The target is a Streptomyces transcription factor zinc-finger domain-containing protein.

Target sequence: MSQTPDFLDGNAAAGELQSVFGTDMTMASGRCRGCDEEMVLAQAHAYLGGPGMVLRCPGCEGVLMRLVRSPSQMWLDAGGLAYVQMPVPA

Starting antibody Fv, with heavy (HC) and light (LC) chains each numbered sequentially: VH: EVQLVESGPALVKPTQTLTLTCSFSGFSLSDGVVLVSWIRQPPGKALEWLALINLDEDDNYITYSSSLKTRLTISKDTSKSQVVLTMTNMDPVDTATYYCARLAFQPLTLTFAFDLWGRGTLVTVSS VL: QPVLTQPPSASGTPGQRVTISCSGSSSNIAQVGISWYQQVPGTAPKLLIYGDDERPSGVPDRFSGSKSATSASLAISGLQSEDEADYYCAAFVYSRSDSVVFGGGTKLTVL

Predicted structure:
């Protein structure tokens, strides 16, 4: 049976990413640690609507970033990215 | 004490609707990220995941097993500390022990696991 | 739908080391946390391992977990007769459906 992807592109995660980084992250770029592919975060596959957010590599589906949120805390795992390149805040 | 307790009928006739209640106690909804899931196990067979719901009062995250989703409804009443599963059109193949379990975020690993299980309730579907 | 595959059975003698595998796709094994559950006959499952290799309080250190790109393993060293049980792997896969996946379970017999 074929699988239908239930992901959105990385623009769907823009609000969550801005809440974490303090700037618009949709044009930020990074490199997947799993397959070494570089991308703009808007190109990542976003999985929303759960107990958090997951961004996956568009090439290998490796987890780039996870955000989990409770009423009082959040946890960010960006260990799937070798780096993130982002604009300097104005 | 942290607990989950399943309740509901032990016997259901074919075509009837099953309603199961999971009553939870002893953990704070504001202290971590937890969800409640229903999982069943036919006698002598493997665990089968059914449904998942978060416990946030203002938001609903609900997922179902795709093979059963037309028969399942999961809901919560956080004021009563309860999660309810409804499964329509019961059949003898649905005879199983039904568990509720807590899926909890584990900060040390940034992962989720079922760290608390109810004892289970056997539901027999028979004429 | 994601699938986690376990051998249906495993066996060992007291004192030996036994491993139980859990295989799936790279995106469902390498990039998610695998948890392991022990189910003694007639009882509810109990968490043994979370996050691939962490033991909750009260689980003996002879239980250990590991993971590769497409497979996870539960190892039991110093096998004891009370380890005779069913063992399940599972994962939470961020999705709008089928968000929890259990393996088919492995019946461990202690000879």
């Amino acid at each position: 049976m074929s699988q239908t992807p239930d992901f959105l592109d990385g623009n769907a995660a823009a609000g969550e990413l801005q809440s974490v980084f303090g700037t618009d992250m949709t044009m930020a770029s990074g490199r997947c640690r799993g397959c070494d592919e570089e991308m703009v975060l808007a190109q990542a596959h976003a999985y929303l609507g759960g107990p958090g957010m997951v961004l996956r590599c568009p090439g290998c589906e490796g987890v780039l970033m996870r955000l989990v949120r409770s009423p009082s805390q959040m946890w960010l795992d960006a260990g799937g990215l070798a780096y993130v390149q982002m604009p300097v805040p104005a | 004490e942290v607990q989950l307790v399943e309740s509901g009928p032990a016997l259901v006739k074919p075509t009837q609707t099953l309603t199961l209640t999971c009553s939870f106690s002893g953990f704070s909804l504001s202290d971590g990220v937890v969800l409640v899931s229903w999982i069943r196990q036919p006698p002598g067979k493997a665990l089968e995941w059914l449904a998942l719901i978060n416990l946030d009062e203002d938001d609903n995250y609900i997922t179902y097993s795709s093979s059963l989703k037309t028969r399942l409804t999961i809901s919560k009443d956080t004021s009563k500390s309860q999660v309810v599963l409804t499964m329509t059109n019961m059949d003898p193949v649905d005879t199983a022990t039904y568990y509720c379990a807590r899926l909890a975020f584990q900060p040390l690993t940034l992962t989720f696991a079922f760290d608390l299980w109810g004892r289970g309730t056997l539901v027999t579907v028979s004429s | 739908q994601p699938v986690l595959t376990q051998p249906p059975s495993a066996s060992g003698t007291p004192g030996q080391r036994v491993t139980i595998s859990c295989s799936g796709s790279s995106s469902n094994i390498a990039q998610v946390g695998i948890s392991w559950y022990q189910q003694v006959p007639g009882t509810a499952p109990k968490l043994l391992i979370y996050g691939d290799d962490e033991r909750p309080s009260g689980v003996p250190d002879r239980f250990s977990g590991s993971k590769s790109a497409t497979s996870a393993s539960l190892a039991i060293s110093g096998l004891q007769s009370e380890d005779e049980a069913d063992y399940y792997c599972a994962a939470f896969v961020y999705s709008r459906s089928d968000s929890v996946v259990f393996g088919g379970g492995t019946k461990l017999t202690v000879l």

All structures and binding effects here are computed rather than measured.

If LC V32F and LC R96Y are introduced into the starting binder, binding is predicted to improve. In CDR-L1, V32 has no steady contact, whereas F32 packs against target V54, V63 and R66. In CDR-L3, Y96 gives up the arginine's salt bridge to target D6, but lies against D6, F7 and Y47 and hydrogen-bonds to the L48 backbone. Both rings probably bury more surface, though their contributions are not separated here. This mutant becomes the baseline.

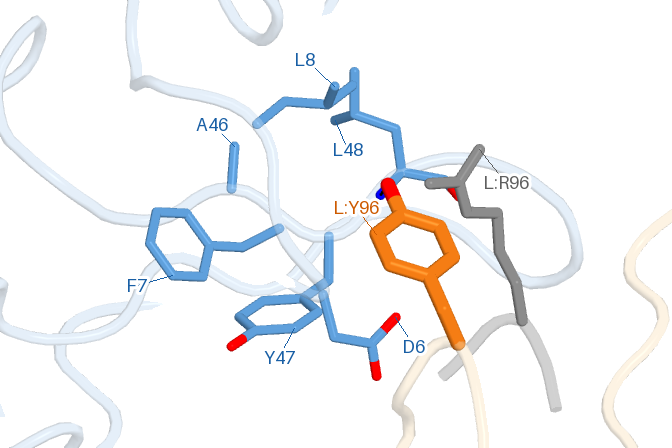
LC R96Y beside target D6, F7, Y47 and L48, with the old side chain gray, the new one orange and target residues blue. Throughout, dashed lines are the polar contacts of just the one model drawn; the text counts only contacts that most of the models share.

In a word, the prediction for HC Y61Q with LC Y96N is neutral. In CDR-H2, position 61 trades packing along target G49, G50 and P51 for a hydrogen bond to the G50 backbone. LC N96 only grazes target D6 and F7. The contacts do not explain why losing both rings costs so little. The baseline stays.

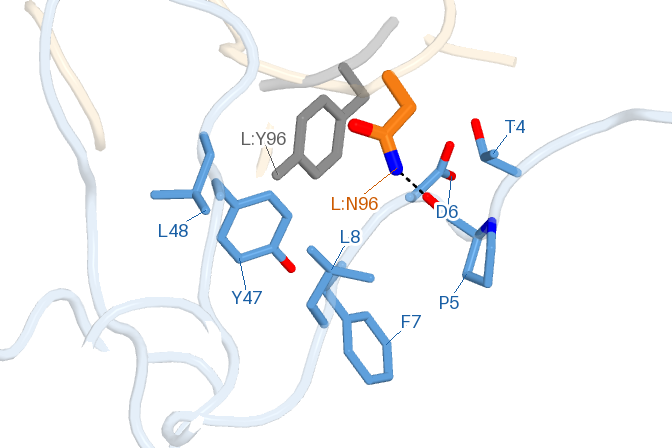
LC Y96N with target D6, F7, Y47 and L48.

In the LC F32W mutant, modelled recognition of the target is about equal to the baseline's. The indole keeps target V54 and R66 and reaches V68 in place of V63. This patch seems to accept a larger aromatic without rewarding it, and LC F32 is retained.

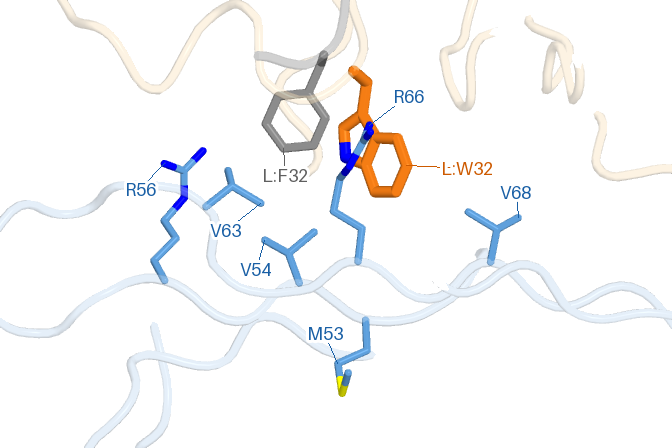
LC F32W with target V54, V63, R66 and V68.

The binder with LC S97N is a predicted hit comparable to the baseline. Serine and asparagine at this CDR-L3 position both just brush target D6, so the swap of small polar groups probably falls too near the rim to matter. It is not carried forward.

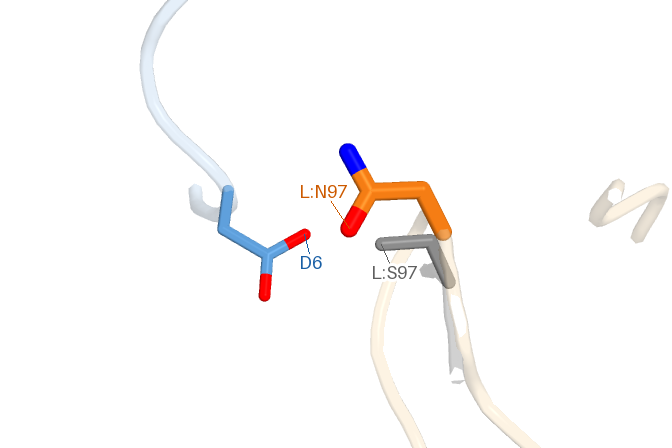
LC S97N with target D6.

After LC F32E and LC Y96P, the binder is expected to bind more loosely. LC E32 loses the packing on target V54 and V63 and scarcely reaches R66, despite their opposite charges. LC P96 only skims target P5. The pose shifts, and HC L110 loses its backbone hydrogen bond to target R66. Either lost ring, or proline's constraint on the loop, could be responsible. Neither mutation is kept.

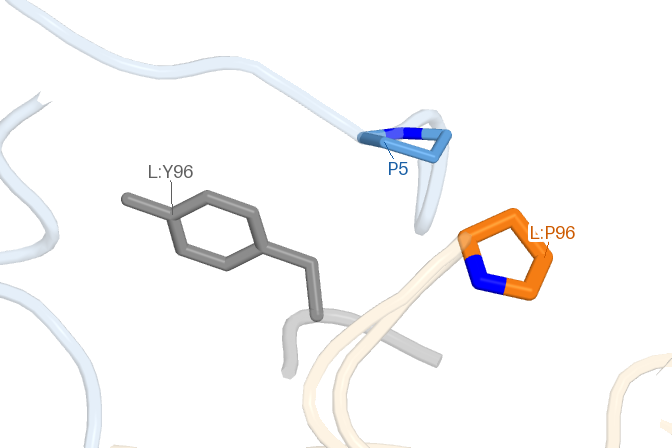
LC Y96P near target P5, with the old binder laid onto the new pose.

The mutant with HC F105L and LC Q31Y is one to drop, with worse predicted binding. In CDR-H3, L105 still meets target V68 and W75, though with a smaller side chain. In CDR-L1, Y31 stays against target V63 but loses the glutamine's hydrogen bond to its backbone. Reduced packing and the missing bond are both plausible causes.

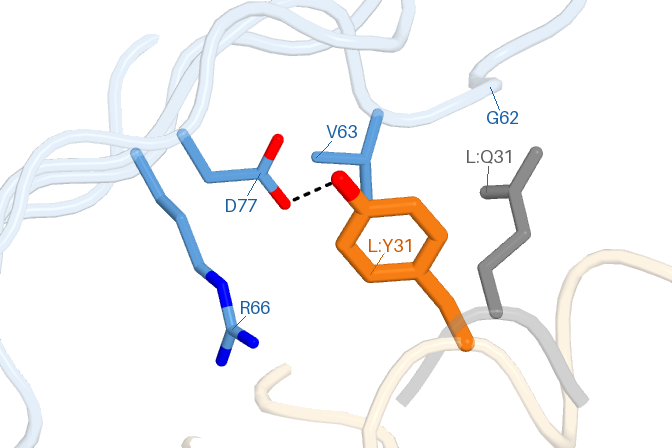
LC Q31Y with target G62, V63, R66 and D77.

If HC P107L and HC F112N are introduced, binding is predicted to weaken sharply. In the baseline's CDR-H3, P107 rests on target W75, and F112 spans target P51 and V68. The mutant cannot be placed reliably on the target, so its contacts are unknown. Removing proline may loosen the loop, and asparagine is probably a poor substitute for a ring between nonpolar residues. The baseline is unchanged.

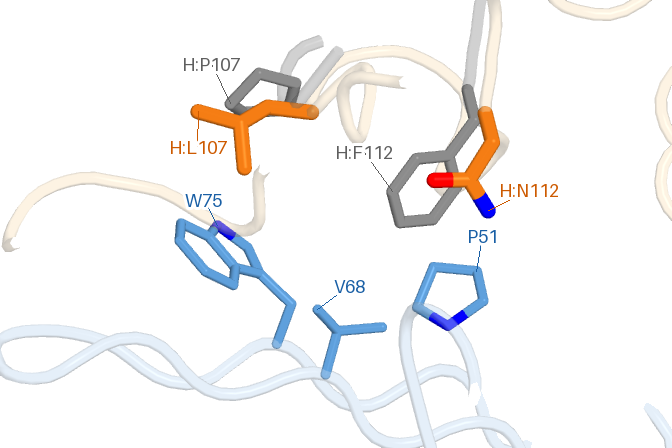
HC F112N and HC P107L with target P51, V68 and W75.

Summed up in a word, the computed effect of HC L29P with LC F32Y is neutral. HC position 29, in CDR-H1, makes no lasting contact with either side chain. LC Y32 lies against target V54, R66 and V68, as tryptophan does, again suggesting that several aromatics serve here. Neither mutation is adopted.

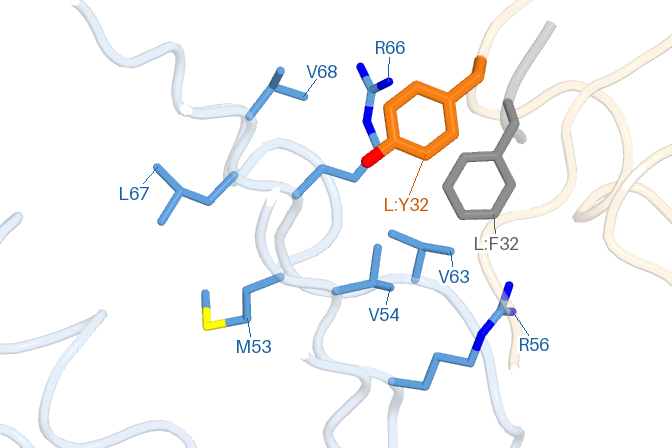
LC F32Y with target V54, V63, R66 and V68.

In the HC F105D mutant, predicted recognition is far poorer than in the baseline. The phenylalanine sits against target V68 and W75, while with aspartate no dependable binding mode emerges. As the only mutation, it accounts for the loss, probably because a short, charged group cannot replace hydrophobic packing and is costly to bury. HC F105 stays.

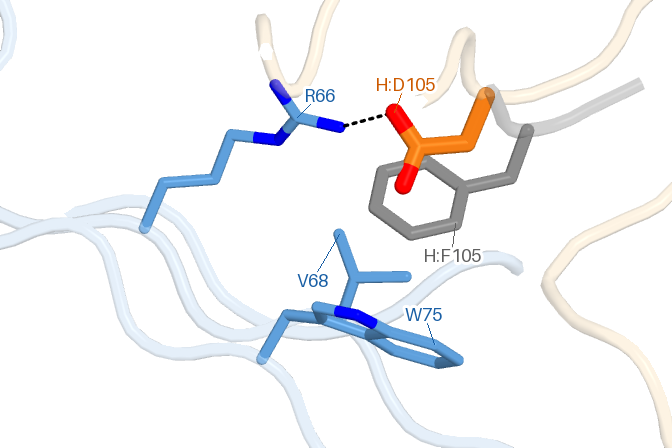
HC F105D with target R66, V68 and W75.

The binder with LC Q31L is a stronger predicted hit than the baseline. Glutamine touches target V63 and hydrogen-bonds to its backbone. Leucine instead packs against target V54 and R66, and its own backbone bonds to R66. Nearby, LC N28 gains packing and hydrogen bonds with target R56. An aliphatic side chain seems to suit the valine and the arginine's hydrocarbon stem, and may seat CDR-L1 better. This is the new baseline.

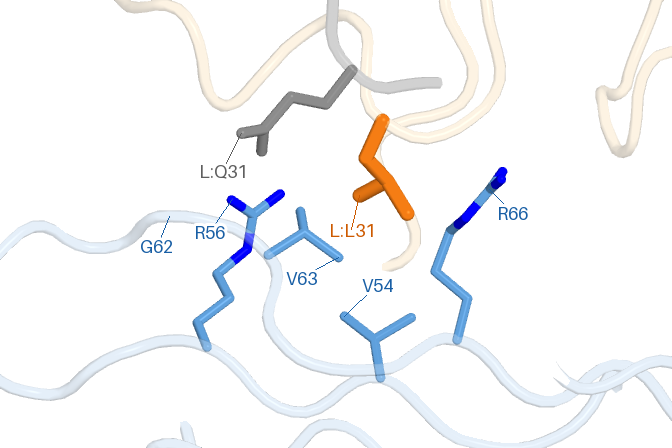
LC Q31L with target V54, R56, V63 and R66.

After LC F92W and LC Y96R, the model suggests looser binding. In CDR-L3, W92 keeps target P51 and adds G50. LC Y96 in the baseline covers target D6, F7, L8 and Y47 and bonds to the A46 and L48 backbones, whereas arginine only grazes T4 and D6. The pose shifts, and HC Y61 and HC P107 lose packing. Losing the tyrosine is a plausible cause, but the bulkier tryptophan may contribute. Both mutations are set aside.

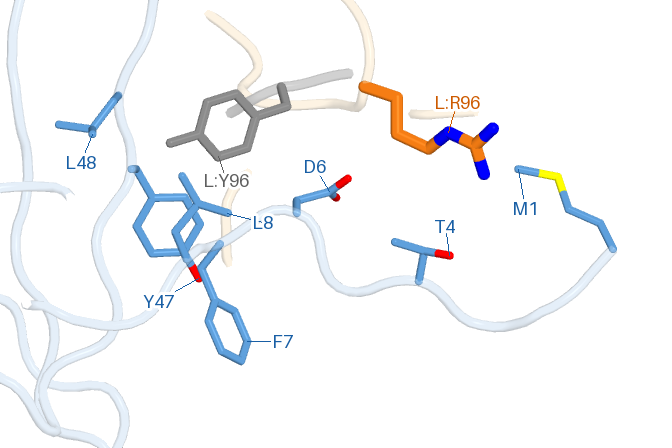
LC Y96R with target T4, D6, F7, L8 and Y47.

The mutant with LC S95G and LC Y96R is dropped, as it is computed to bind worse. In CDR-L3, glycine loses the serine's faint contact with target D6 and Y47. Arginine again replaces the tyrosine's broad contacts with a light touch on target D6, and LC N28 loses some of its hold on target R56. The glycine's own effect is unclear from this pair.

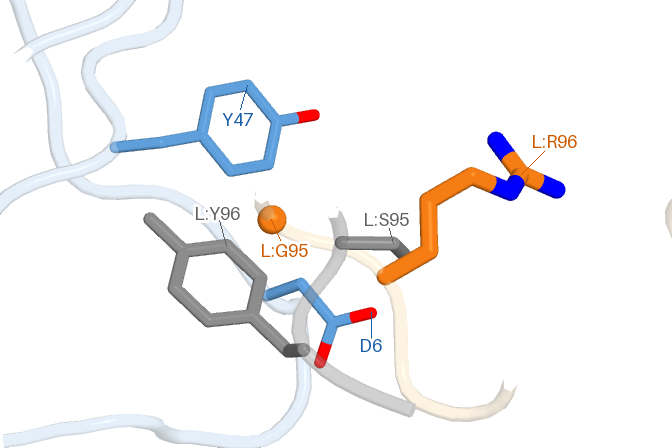
LC Y96R and LC S95G near target D6 and Y47, with the old binder laid onto the new pose.

If HC F112W and LC Y96V are introduced, binding is expected to weaken greatly. HC W112 keeps target P51 but loses V68, and LC V96 makes no stable contact. Valine is probably too short to reach the tyrosine's site, and the indole may fit poorly where phenylalanine bridges its two partners. The loss cannot be assigned to either alone, and the baseline holds.

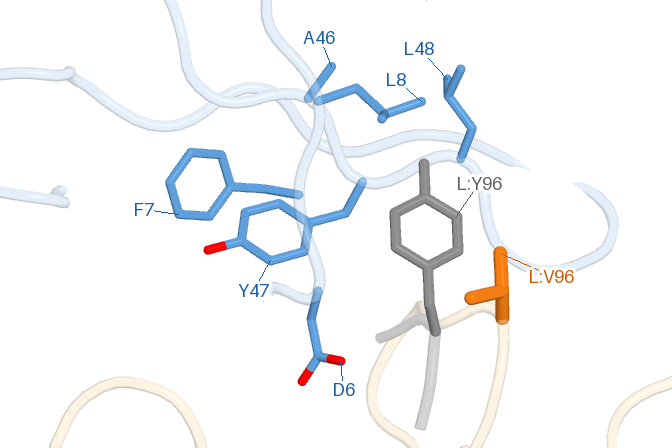
LC Y96V with target D6, F7, L8, A46, Y47 and L48.

The one-word prediction for LC Y96R alone is worse. Arginine forms a salt bridge with target D6 and a hydrogen bond to the P5 backbone, but gives up packing on F7, L8 and Y47 and the bonds to A46 and L48. This isolates the preference for tyrosine, whose combination of ring and hydroxyl apparently outweighs a charge pair. LC Y96 stays.

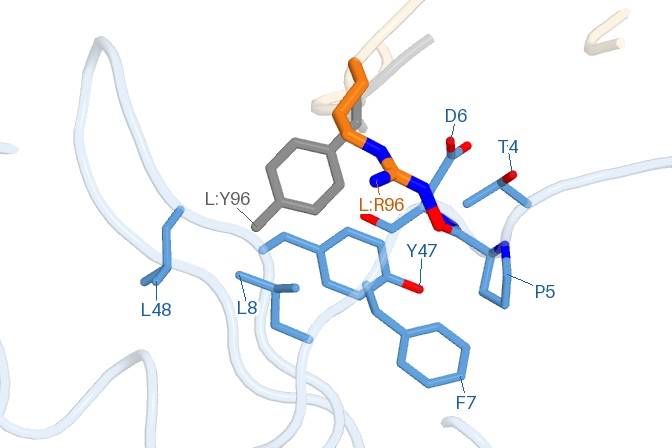
LC Y96R with target P5, D6, F7, L8 and Y47.

In the mutant with LC Y94L and LC S95G, predicted recognition improves over the baseline. In CDR-L3, L94 keeps packing on target Y47, G49, M53 and V54, but loses the tyrosine's other contacts, including hydrogen bonds to the G49, G52 and M53 backbones. LC G95 forms a backbone-to-backbone hydrogen bond with target D6. The pose shifts: LC S27 gains hydrogen bonds to target R56, while HC P107 leaves target W75. A smaller side chain beside a flexible glycine may let the loop settle differently, but neither mutation is tested alone. Both are kept.

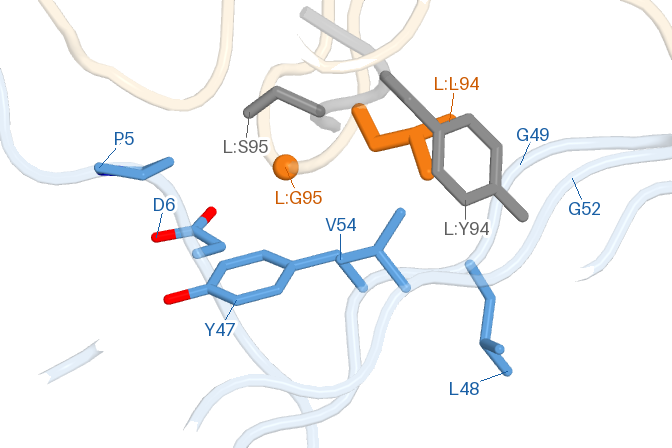
LC Y94L and LC S95G with target D6, Y47, G49, G52 and V54.

This mutant is the best design overall, carrying LC Q31L, V32F, Y94L, S95G and R96Y with an unchanged HC. It is predicted to bind far better than the start, and confidence in its modelled interface is moderate.

Final sequence: VH: EVQLVESGPALVKPTQTLTLTCSFSGFSLSDGVVLVSWIRQPPGKALEWLALINLDEDDNYITYSSSLKTRLTISKDTSKSQVVLTMTNMDPVDTATYYCARLAFQPLTLTFAFDLWGRGTLVTVSS VL: QPVLTQPPSASGTPGQRVTISCSGSSSNIALFGISWYQQVPGTAPKLLIYGDDERPSGVPDRFSGSKSATSASLAISGLQSEDEADYYCAAFVLGYSDSVVFGGGTKLTVL

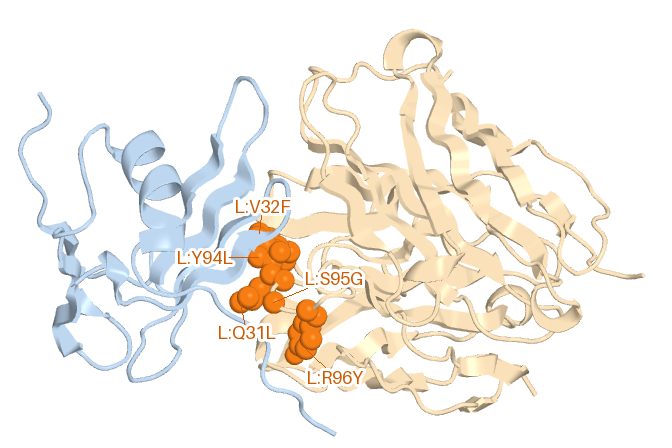
The whole final complex, with the target pale blue, the binder pale orange and side chains that differ from the start as orange spheres.

The predictions favor hydrophobic packing across the target's strands, supported by hydrogen bonds to target D6, R56 and R66. On the HC, they favor keeping F105 against target V68 and W75, and F112 against target P51 and V68, with the HC L110 backbone bonded to target R66. On the LC, they favor leucine at 31 and an aromatic at 32 over target V54, with phenylalanine, tyrosine and tryptophan faring alike. Leucine at LC 94 and glycine at LC 95 are favored as a pair. Tyrosine is preferred to arginine at LC 96, although that comparison precedes the final pose, in which it contacts target Q3 and P5 instead.

The clearest things to avoid are aspartate at HC 105 and trading LC Y96 for a salt bridge. The predictions also disfavor HC P107L with HC F112N, HC F112W with LC Y96V, LC F32E with LC Y96P, and HC F105L with LC Q31Y, though each is tested only as a pair.